# Interface mutations in a minibinder against a GNAT family acetyltransferase

A methionine near the start of a target helix occupied a distinctive place in the modelled binding site, where the first helix, third helix and tail of a 66-residue minibinder converged. The target was an acetyltransferase (GNAT) family protein from Propionibacteriaceae. All structures and effects on binding were computed rather than measured.

Target sequence: MAPPRYRSARRDESLLVAALTMQAARAEGRTIPEKFMDRFAETWLALDGQHPVWICEFDGEHVGFLQAARIRPLPWPGVSGGGELREERLFVRAEHAAQGFDVGLRAAAAAWSASRGVRWVPADG

Starting binder sequence: SDEDFTEEEKAEISELSEAILELLSILEQIAPEDKSIEKLRKIAKQTKNIGILKKALAFVRKKLGQ

Predicted complex (target, then binder):
Amino acid sequence: MAPPRYRSARRDESLLVAALTMQAARAEGRTIPEKFMDRFAETWLALDGQHPVWICEFDGEHVGFLQAARIRPLPWPGVSGGGELREERLFVRAEHAAQGFDVGLRAAAAAWSASRGVRWVPADG
Amino acid sequence: SDEDFTEEEKAEISELSEAILELLSILEQIAPEDKSIEKLRKIAKQTKNIGILKKALAFVRKKLGQ
Repeated sequence: MAPPRYRSARRDESLLVAALTMQAARAEGRTIPEKFMDRFAETWLALDGQHPVWICEFDGEHVGFLQAARIRPLPWPGVSGGGELREERLFVRAEHAAQGFDVGLRAAAAAWSASRGVRWVPADG
Repeated sequence: SDEDFTEEEKAEISELSEAILELLSILEQIAPEDKSIEKLRKIAKQTKNIGILKKALAFVRKKLGQ
């Protein structure tokens, strides 16, 4: 049994990210509107990296993800700052809820942020 | 057994396969008795033909109203 793996979703994975988003929405009891998958994928791509996603893979399955928002300052002379990465959505499949995948997903986003000089802002919880 | 896929083709095959499998997980929650689930799962895991994978994805999406 391999340990969980945490990775960034690639730009060419918009349908997978949309499908994972549908899983999270259903887990919250939301009705998925018609054509949601296309609208999500198109919007996520059009926003081009403004909402990065990390995926947790475990035992050959996608068992969770974290969606964030990048908030980037406009450049200003003599000022350096990478902005913020804010947690927007964290989902772990119910059958895996006690396995620390939420902690691992947040750690992946935090590590990404640290490497870029970006302030990581997790959700309270 | 064909190893002549480009890296772009490999990525597309992987994306289609993974999306189908995730959607089948949803379909199994909603309609566990749907007889097409196992066949579609085999297609997603075993097929390397992008055209076939696209048709399978479209079929699952239609079953889910997507």

That methionine was target Met37. Beside it, binder helix 1 ran along the target helix bearing Leu15, Leu16, Ala19, Leu20, Met22, Gln23 and Arg26. Each design mutated the binder and was compared with the reference, meaning the best design up to that point, initially the starting sequence.

## Ile26Asn/Gln66Ile

Ile26, in helix 1, lay against target Met22, Gln23 and Arg26. The terminal Gln66 touched target Met22 and hydrogen-bonded to the target backbone at Pro33, Phe36 and Met37. Replacing both was predicted to be damaging, and no reliable pose emerged. Asparagine offers less nonpolar surface and an isoleucine side chain cannot form hydrogen bonds, so either mutation could have been responsible.

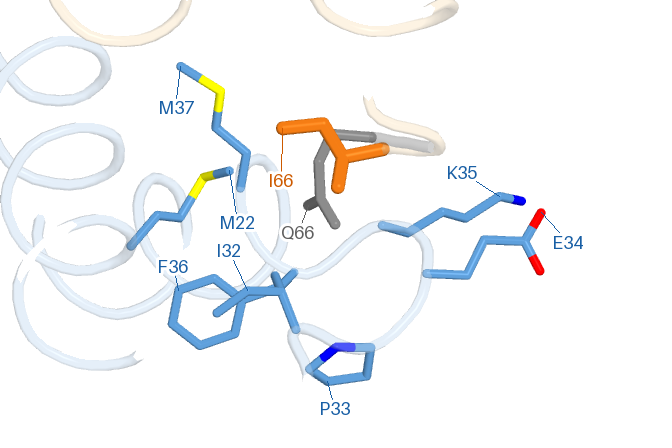
Gln66Ile overlaid on the reference pose, with the old side chain gray, the new one orange and target residues, including Met22, Pro33 and Met37, blue. In every panel, a dashed line is a polar contact in that particular model; a bond that most other predictions lack is treated as absent in the text.

## Glu22Asp/Gln66Met

Glu22, in helix 1, contacted target Ala19 and Leu20, hydrogen-bonded to target Gln23 and formed a salt bridge with target Arg93. When it was shortened and the backbone-binding Gln66 became methionine, computed binding went down. The binder could not be placed with confidence. Methionine approximates glutamine in size but lacks its amide, which may have released the tail.

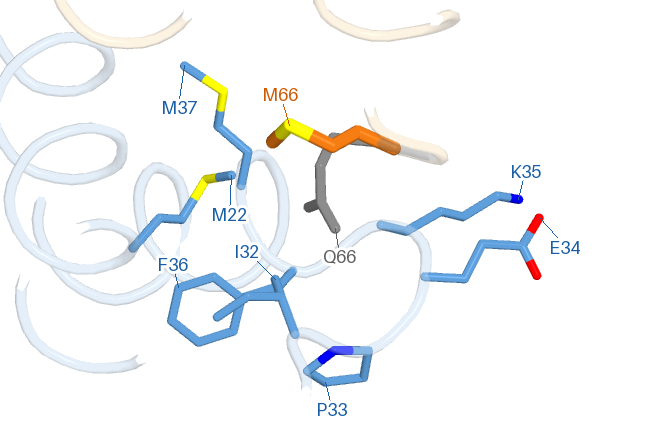
Gln66Met overlaid on the reference pose, near target Met22, Pro33 and Phe36.

## Glu18Ser/Gln66His

Glu18, in helix 1, rested on target Leu16 and His62 and paired with target Arg7, while lying close to the like-charged target Glu13. The design combining serine here with histidine in place of Gln66 was expected to be a weaker binder. Its geometry was uncertain, although a rigid imidazole might plausibly miss the backbone groups that glutamine reached.

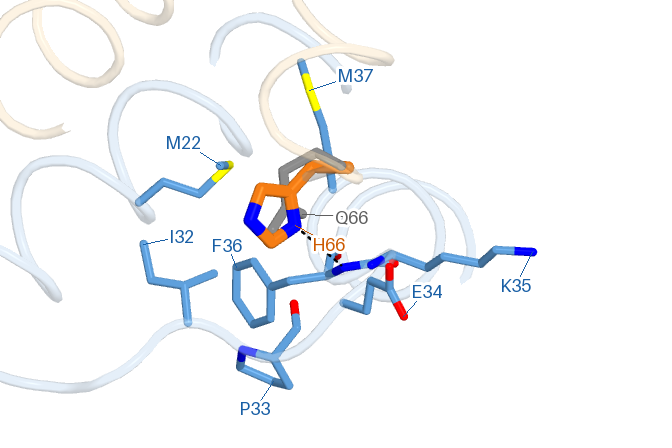
Gln66His beside target Met22, Pro33, Phe36 and Met37.

## Glu18Asp/Ile26Arg

This design shortened the acid paired with target Arg7 and put arginine where Ile26 had met target Met22 and Arg26. It underperformed in silico and yielded no dependable pose. A positive charge facing target Arg26 may have been unfavorable, while aspartate retained the negative charge near target Glu13.

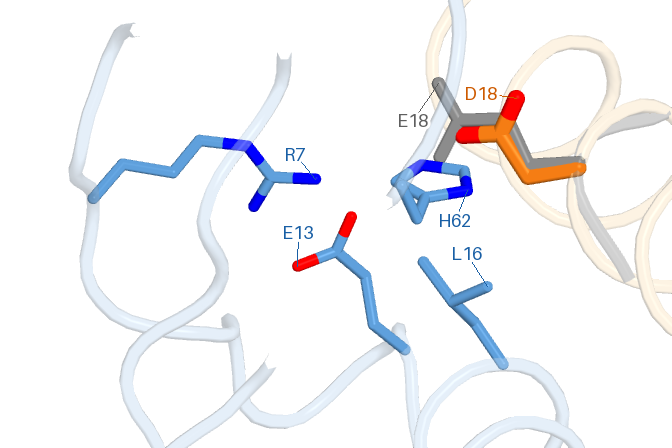
Glu18Asp overlaid on the reference pose, among target Arg7, Glu13, Leu16 and His62.

## Glu22Gln/Ile26Ala

Glu22, the partner of target Arg93, was neutralized, and Ile26, which covered part of target Met22, was trimmed to alanine. The pair was predicted to bind worse. New contacts could not be assigned, but the loss of either an ion pair or nonpolar bulk could account for the result.

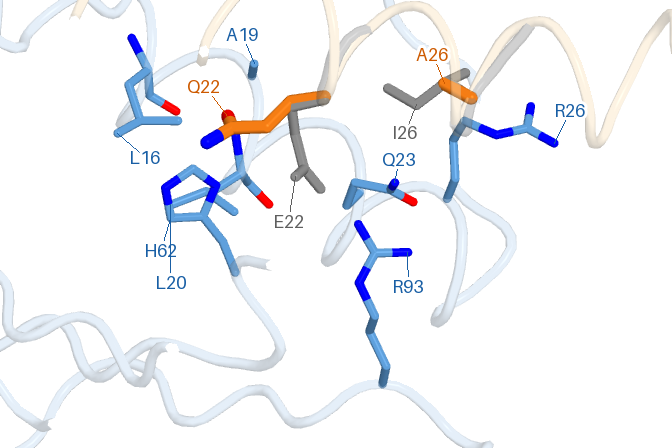
Glu22Gln/Ile26Ala overlaid on the reference pose, with target Leu20, Gln23, Arg26 and Arg93.

## Glu15Trp/Arg61Leu

Glu15, in helix 1, touched target Glu13 and hydrogen-bonded to the backbone of target Leu15 and Leu16. Arg61, in helix 3, lay across target Met37 and formed a salt bridge with target Asp38. Making both hydrophobic lowered computed binding and left the complex poorly defined. Leucine cannot form that salt bridge, and tryptophan may have crowded the start of the target helix.

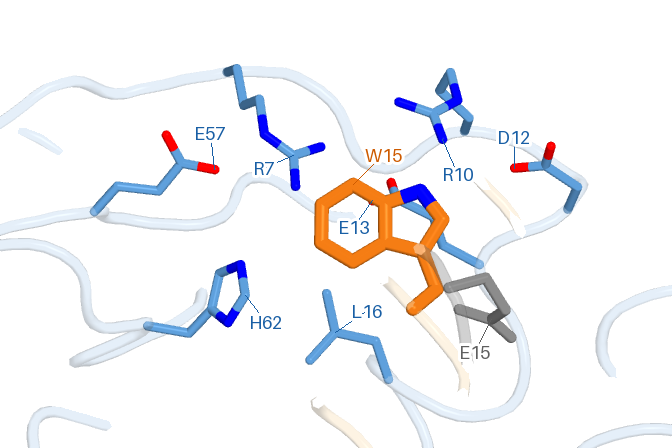
Glu15Trp near target Arg10, Glu13, Leu16 and His62.

## Glu15Asp/Glu22Arg

Glu15, which reached the target backbone, was shortened, and the charge of Glu22 was reversed opposite target Arg93. These mutations were predicted to be damaging, so the starting sequence remained the reference. Without a trustworthy pose, repulsion between the two arginines was only a possible explanation.

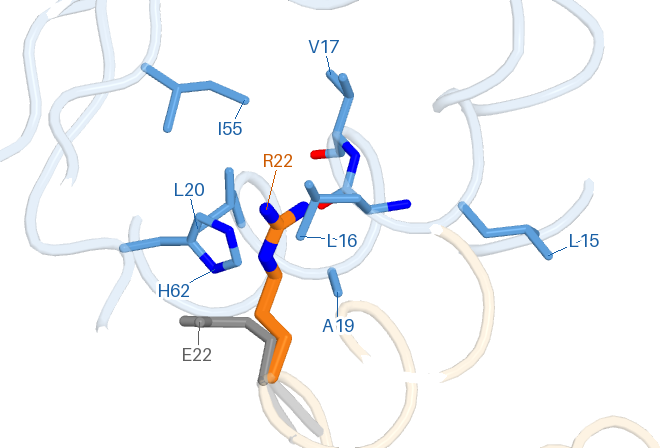
Glu22Arg overlaid on the reference pose, beside target Leu16, Ala19, Leu20 and His62.

## Glu18Gly/Glu22Asp

Glu18 lost the side chain that lay near target Arg7 and Glu13, while Glu22, bonded to target Gln23 and Arg93, was shortened. This design was predicted to bind better and became the reference.

Gly18 only grazed target Leu16 and His62. Asp22 rested against target Leu20, hydrogen-bonded to target His62 and bonded through its own backbone to target Gln23. The salt bridges at both positions disappeared, as did the hydrogen bonds from binder Ser25 and Gln29 to target Gln23. Relief of repulsion near target Glu13 and a closer fit of the shorter acid may have outweighed these losses, although neither mutation was tested alone. Glu18Ser and Glu22Asp had each previously accompanied a replacement of Gln66, which could have masked a benefit.

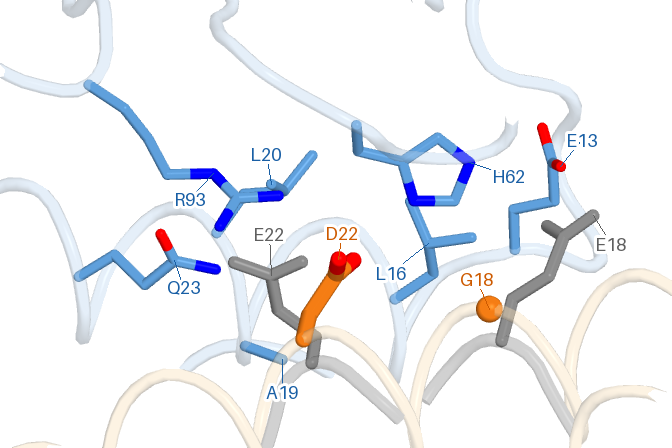
Glu18Gly/Glu22Asp with target Glu13, Leu20, Gln23, His62 and Arg93.

## Ile30Gln/Arg61His

In the new reference, Ile30 of helix 1 lightly brushed target Arg26, and Arg61 still engaged target Met37 and Asp38. Computed binding fell sharply when both were replaced, and no convincing arrangement was found. Histidine, being shorter and mostly neutral, was probably a poor partner for target Asp38.

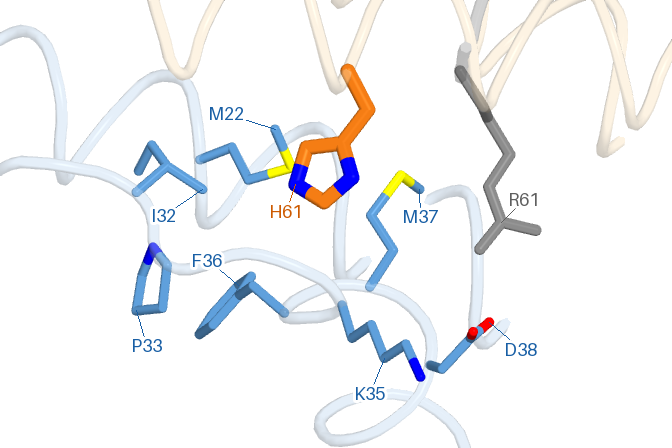
Arg61His near target Phe36, Met37 and Asp38.

## Asp22Met/Leu23Asp

Asp22 bonded to target His62, while its neighbor Leu23 sat among target Ala19, Met22 and Met37. The design that reversed this acidic and nonpolar pattern was expected to be a much weaker binder. Its pose was unresolved, but burying a carboxylate in the leucine's hydrophobic surroundings would probably be costly.

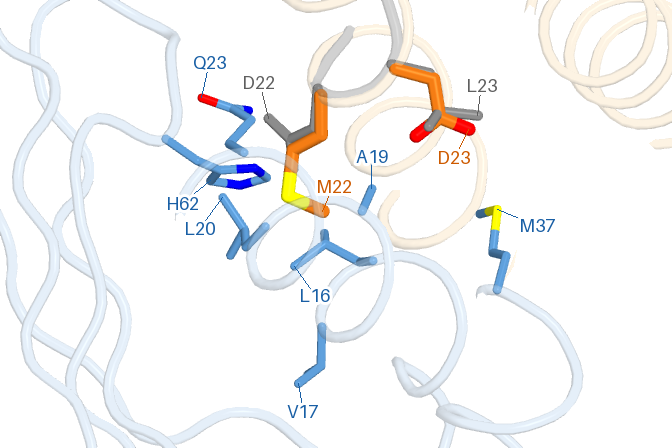
Asp22Met/Leu23Asp overlaid on the reference pose, with target Ala19, Leu20, Met37 and His62.

## Glu15Ala/Ser25Asn

Glu15 now lay against target Glu13 and hydrogen-bonded to the backbone of target Leu16, whereas Ser25, further along helix 1, scarcely reached target Gln23 and Arg93. Mutating both was predicted to be strongly advantageous, and this design was carried forward as the reference.

Ala15 kept the contact with target Glu13, Asn25 remained as peripheral as serine had been, and the backbone of binder Ala11 gained a hydrogen bond to target Arg10. Removing a carboxylate beside target Glu13 may have let this end of the helix settle. The contacts thus pointed toward position 15, but the two effects were not separated.

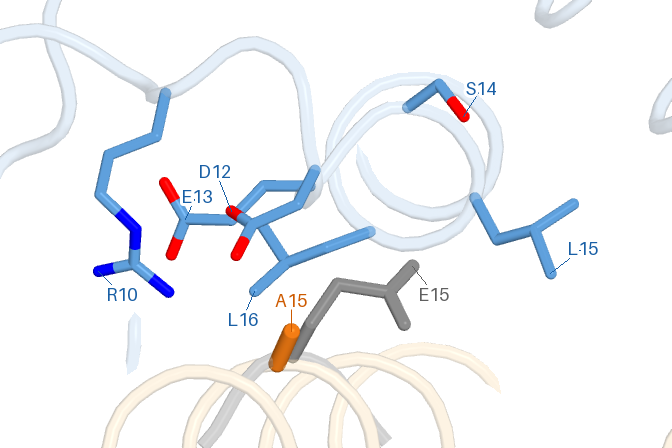
Glu15Ala beside target Arg10, Glu13, Leu15 and Leu16.

## Asp22Leu/Leu23Tyr

Leucine replaced Asp22 against target Leu20 and His62, and tyrosine replaced Leu23 by target Met22 and Met37. The design underperformed badly in silico. Leu22 contacted target Ala19, Leu20 and Gln23 but lost target His62. Tyr23 kept the leucine's partners and hydrogen-bonded to the backbone of target Leu15 and Ala19. Although binder Gly65 gained a backbone bond to target Lys35, binder Ala15 and Ile30 both lost contact, suggesting that central bulk had displaced the helix.

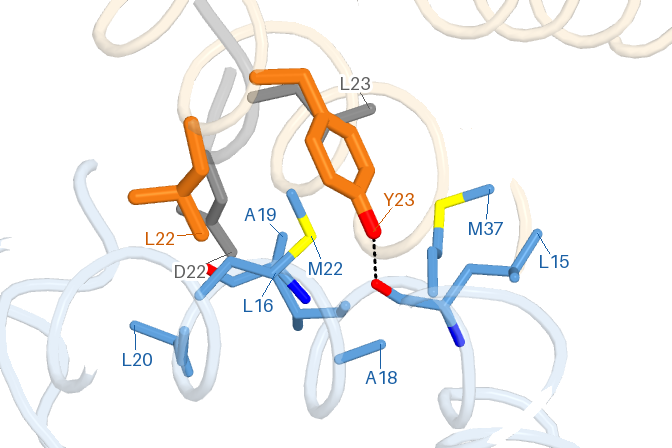
Asp22Leu/Leu23Tyr among target Leu15, Ala19, Leu20, Met22 and Met37.

## Ser14Glu/Gly65Arg

Ser14, in helix 1, had no consistent partner, and Gly65, in the tail, skimmed target Glu34 and Lys35. With charges at both positions, the design was predicted to bind worse. Nevertheless, Glu14 formed a salt bridge with target Arg10, and Arg65 formed another with target Glu34, alongside a backbone bond to target Lys35. These contacts did not explain the decline.

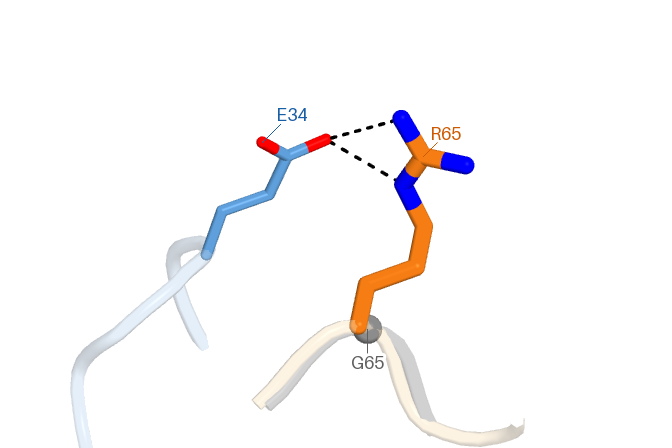
Gly65Arg beside target Glu34.

## Leu21Ser/Ile26Gln

Leu21, in helix 1, made no lasting contact with the target, whereas Ile26 lay on target Met22, Gln23 and Arg26. Polar replacements for both were predicted to be severely damaging. Gln26 retained those neighbors and added hydrogen bonds to target Arg26 and the backbone of target Ala19, but binder Asp22 lost its bonds to target His62 and Gln23. Glutamine may have shifted the helix, or serine may have destabilized it.

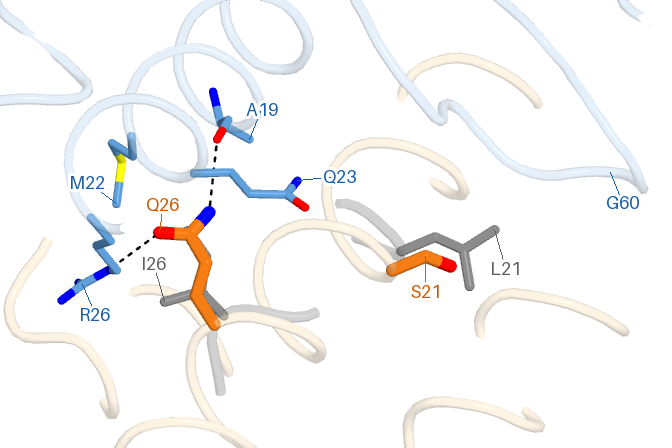
Leu21Ser/Ile26Gln with target Ala19, Met22, Gln23 and Arg26.

## Ala15Ile/Leu23Glu

Ala15, against target Glu13, was enlarged, and Leu23, among target Ala19, Met22 and Met37, became acidic. Computed binding went down steeply. Ile15 found no stable partner and Glu23 retained only target Met37. Binder Ala11, Ala19 and Asp22 lost target Arg10, Leu16 and Leu20, respectively, while binder Asn25 and Ile26 gained contacts. The helix may have tilted to accommodate the charge or the branched side chain.

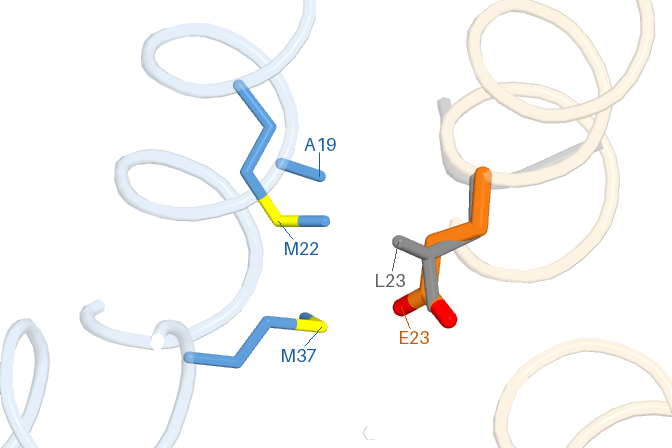
Leu23Glu near target Ala19, Met22 and Met37.

## Ala19Glu/Gly65Arg

Binder Ala19, by now resting on target Leu16, became glutamate, and arginine again replaced Gly65 near target Glu34. This design was expected to be a far weaker binder and could not be positioned reliably. Because Gly65Arg had accompanied a smaller decline with Ser14Glu, a long acid at the nonpolar contact of position 19 was the likelier source of the additional loss.

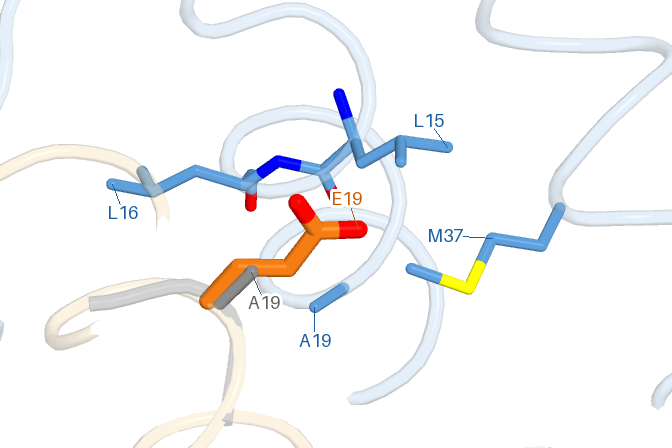
Ala19Glu overlaid on the reference pose, beside target Leu15, Leu16, Ala19 and Met37.

## Asp22Met/Asn25Tyr

Asp22, the partner of target His62, and Asn25, at the fringe of target Gln23 and Arg93, were both enlarged. The design underperformed the reference in silico. Met22 lay on target Ala19 and Leu20, Tyr25 hydrogen-bonded to target Arg93, and the tail gained contacts with target Lys35 and Phe36. These additions apparently did not offset the loss of Asp22's hydrogen bonds and the reduced packing of binder Ile26 and Ile30.

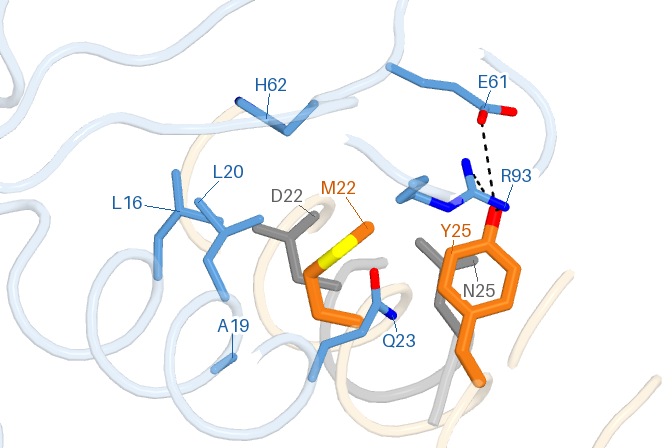
Asp22Met/Asn25Tyr with target Ala19, Leu20, His62 and Arg93.

## Ile30Met/Arg61Ile

Ile30 leaned on target Arg26, and Arg61 spanned target Met37 and Asp38. With methionine and isoleucine in their places, the design was predicted to bind much worse, and its placement was uncertain. As with the leucine and histidine replacements of Arg61, loss of the salt bridge was a plausible cause, though never an isolated one.

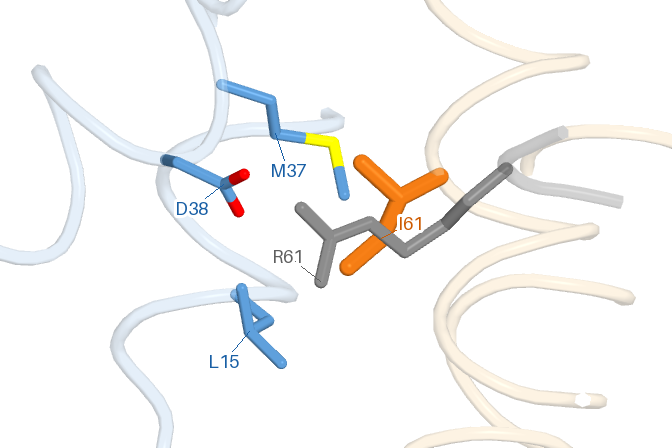
Arg61Ile near target Leu15, Met37 and Asp38.

## Leu23Trp/Ile30Val

Leu23, adjoining target Ala19, Met22 and Met37, was enlarged, while Ile30, on target Arg26, was shortened. Computed binding dropped markedly, and no credible pose was obtained. The indole may have been too large for the space that leucine filled, although valine could also have contributed.

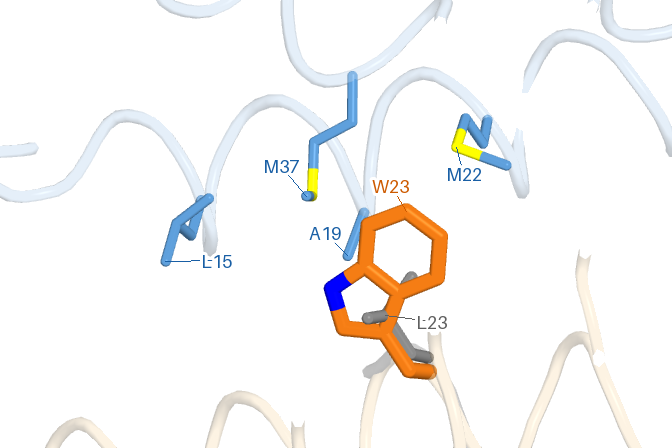
Leu23Trp among target Leu15, Ala19, Met22 and Met37.

## Interface preferences of the target

The best design overall was Glu15Ala/Glu18Gly/Glu22Asp/Ser25Asn. It was predicted to bind far better than the starting sequence, and its interface was modelled with confidence.

Final binder sequence: SDEDFTEEEKAEISALSGAILDLLNILEQIAPEDKSIEKLRKIAKQTKNIGILKKALAFVRKKLGQ

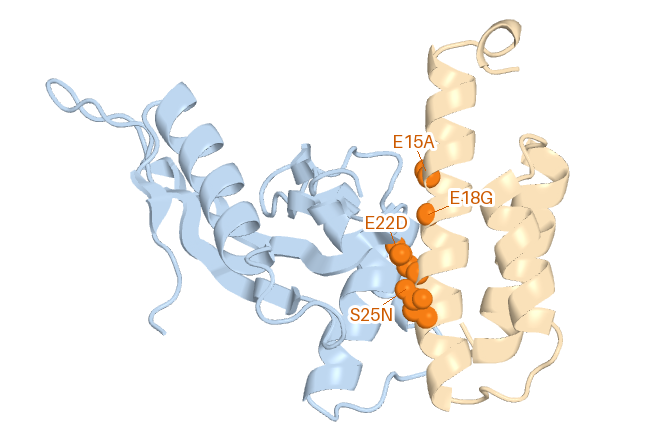
The final complex, with the target pale blue, the binder pale orange and the side chains that differ from the start shown as orange spheres.

Because mutations always came in pairs, the preferences of individual positions remained inferences. The predictions favored a compact nonpolar face on binder helix 1: alanine at 19 against target Leu16, leucine at 23 among target Ala19, Met22 and Met37, and isoleucines at 26 and 30 along target Met22 and Arg26. Beside this face, they favored aspartate at 22, bonded to target His62, and very small uncharged residues at 15 and 18, near target Glu13. Position 25 stayed peripheral. Around target Met37, they favored keeping binder Arg61 for its salt bridge to target Asp38 and binder Gln66 for its hydrogen bonds to the target backbone.

The predictions disfavored designs with an acid at 19 or 23, an aromatic ring at 23, bulk at 15, a hydrophobic or positive residue at 22, a polar or small residue at 26, or any tested replacement at 30, 61 or 66. Added hydrogen bonds and peripheral salt bridges did not ensure better computed binding, which rose only when acidic side chains on helix 1 were shortened or removed while the nonpolar face, Arg61 and Gln66 stayed intact.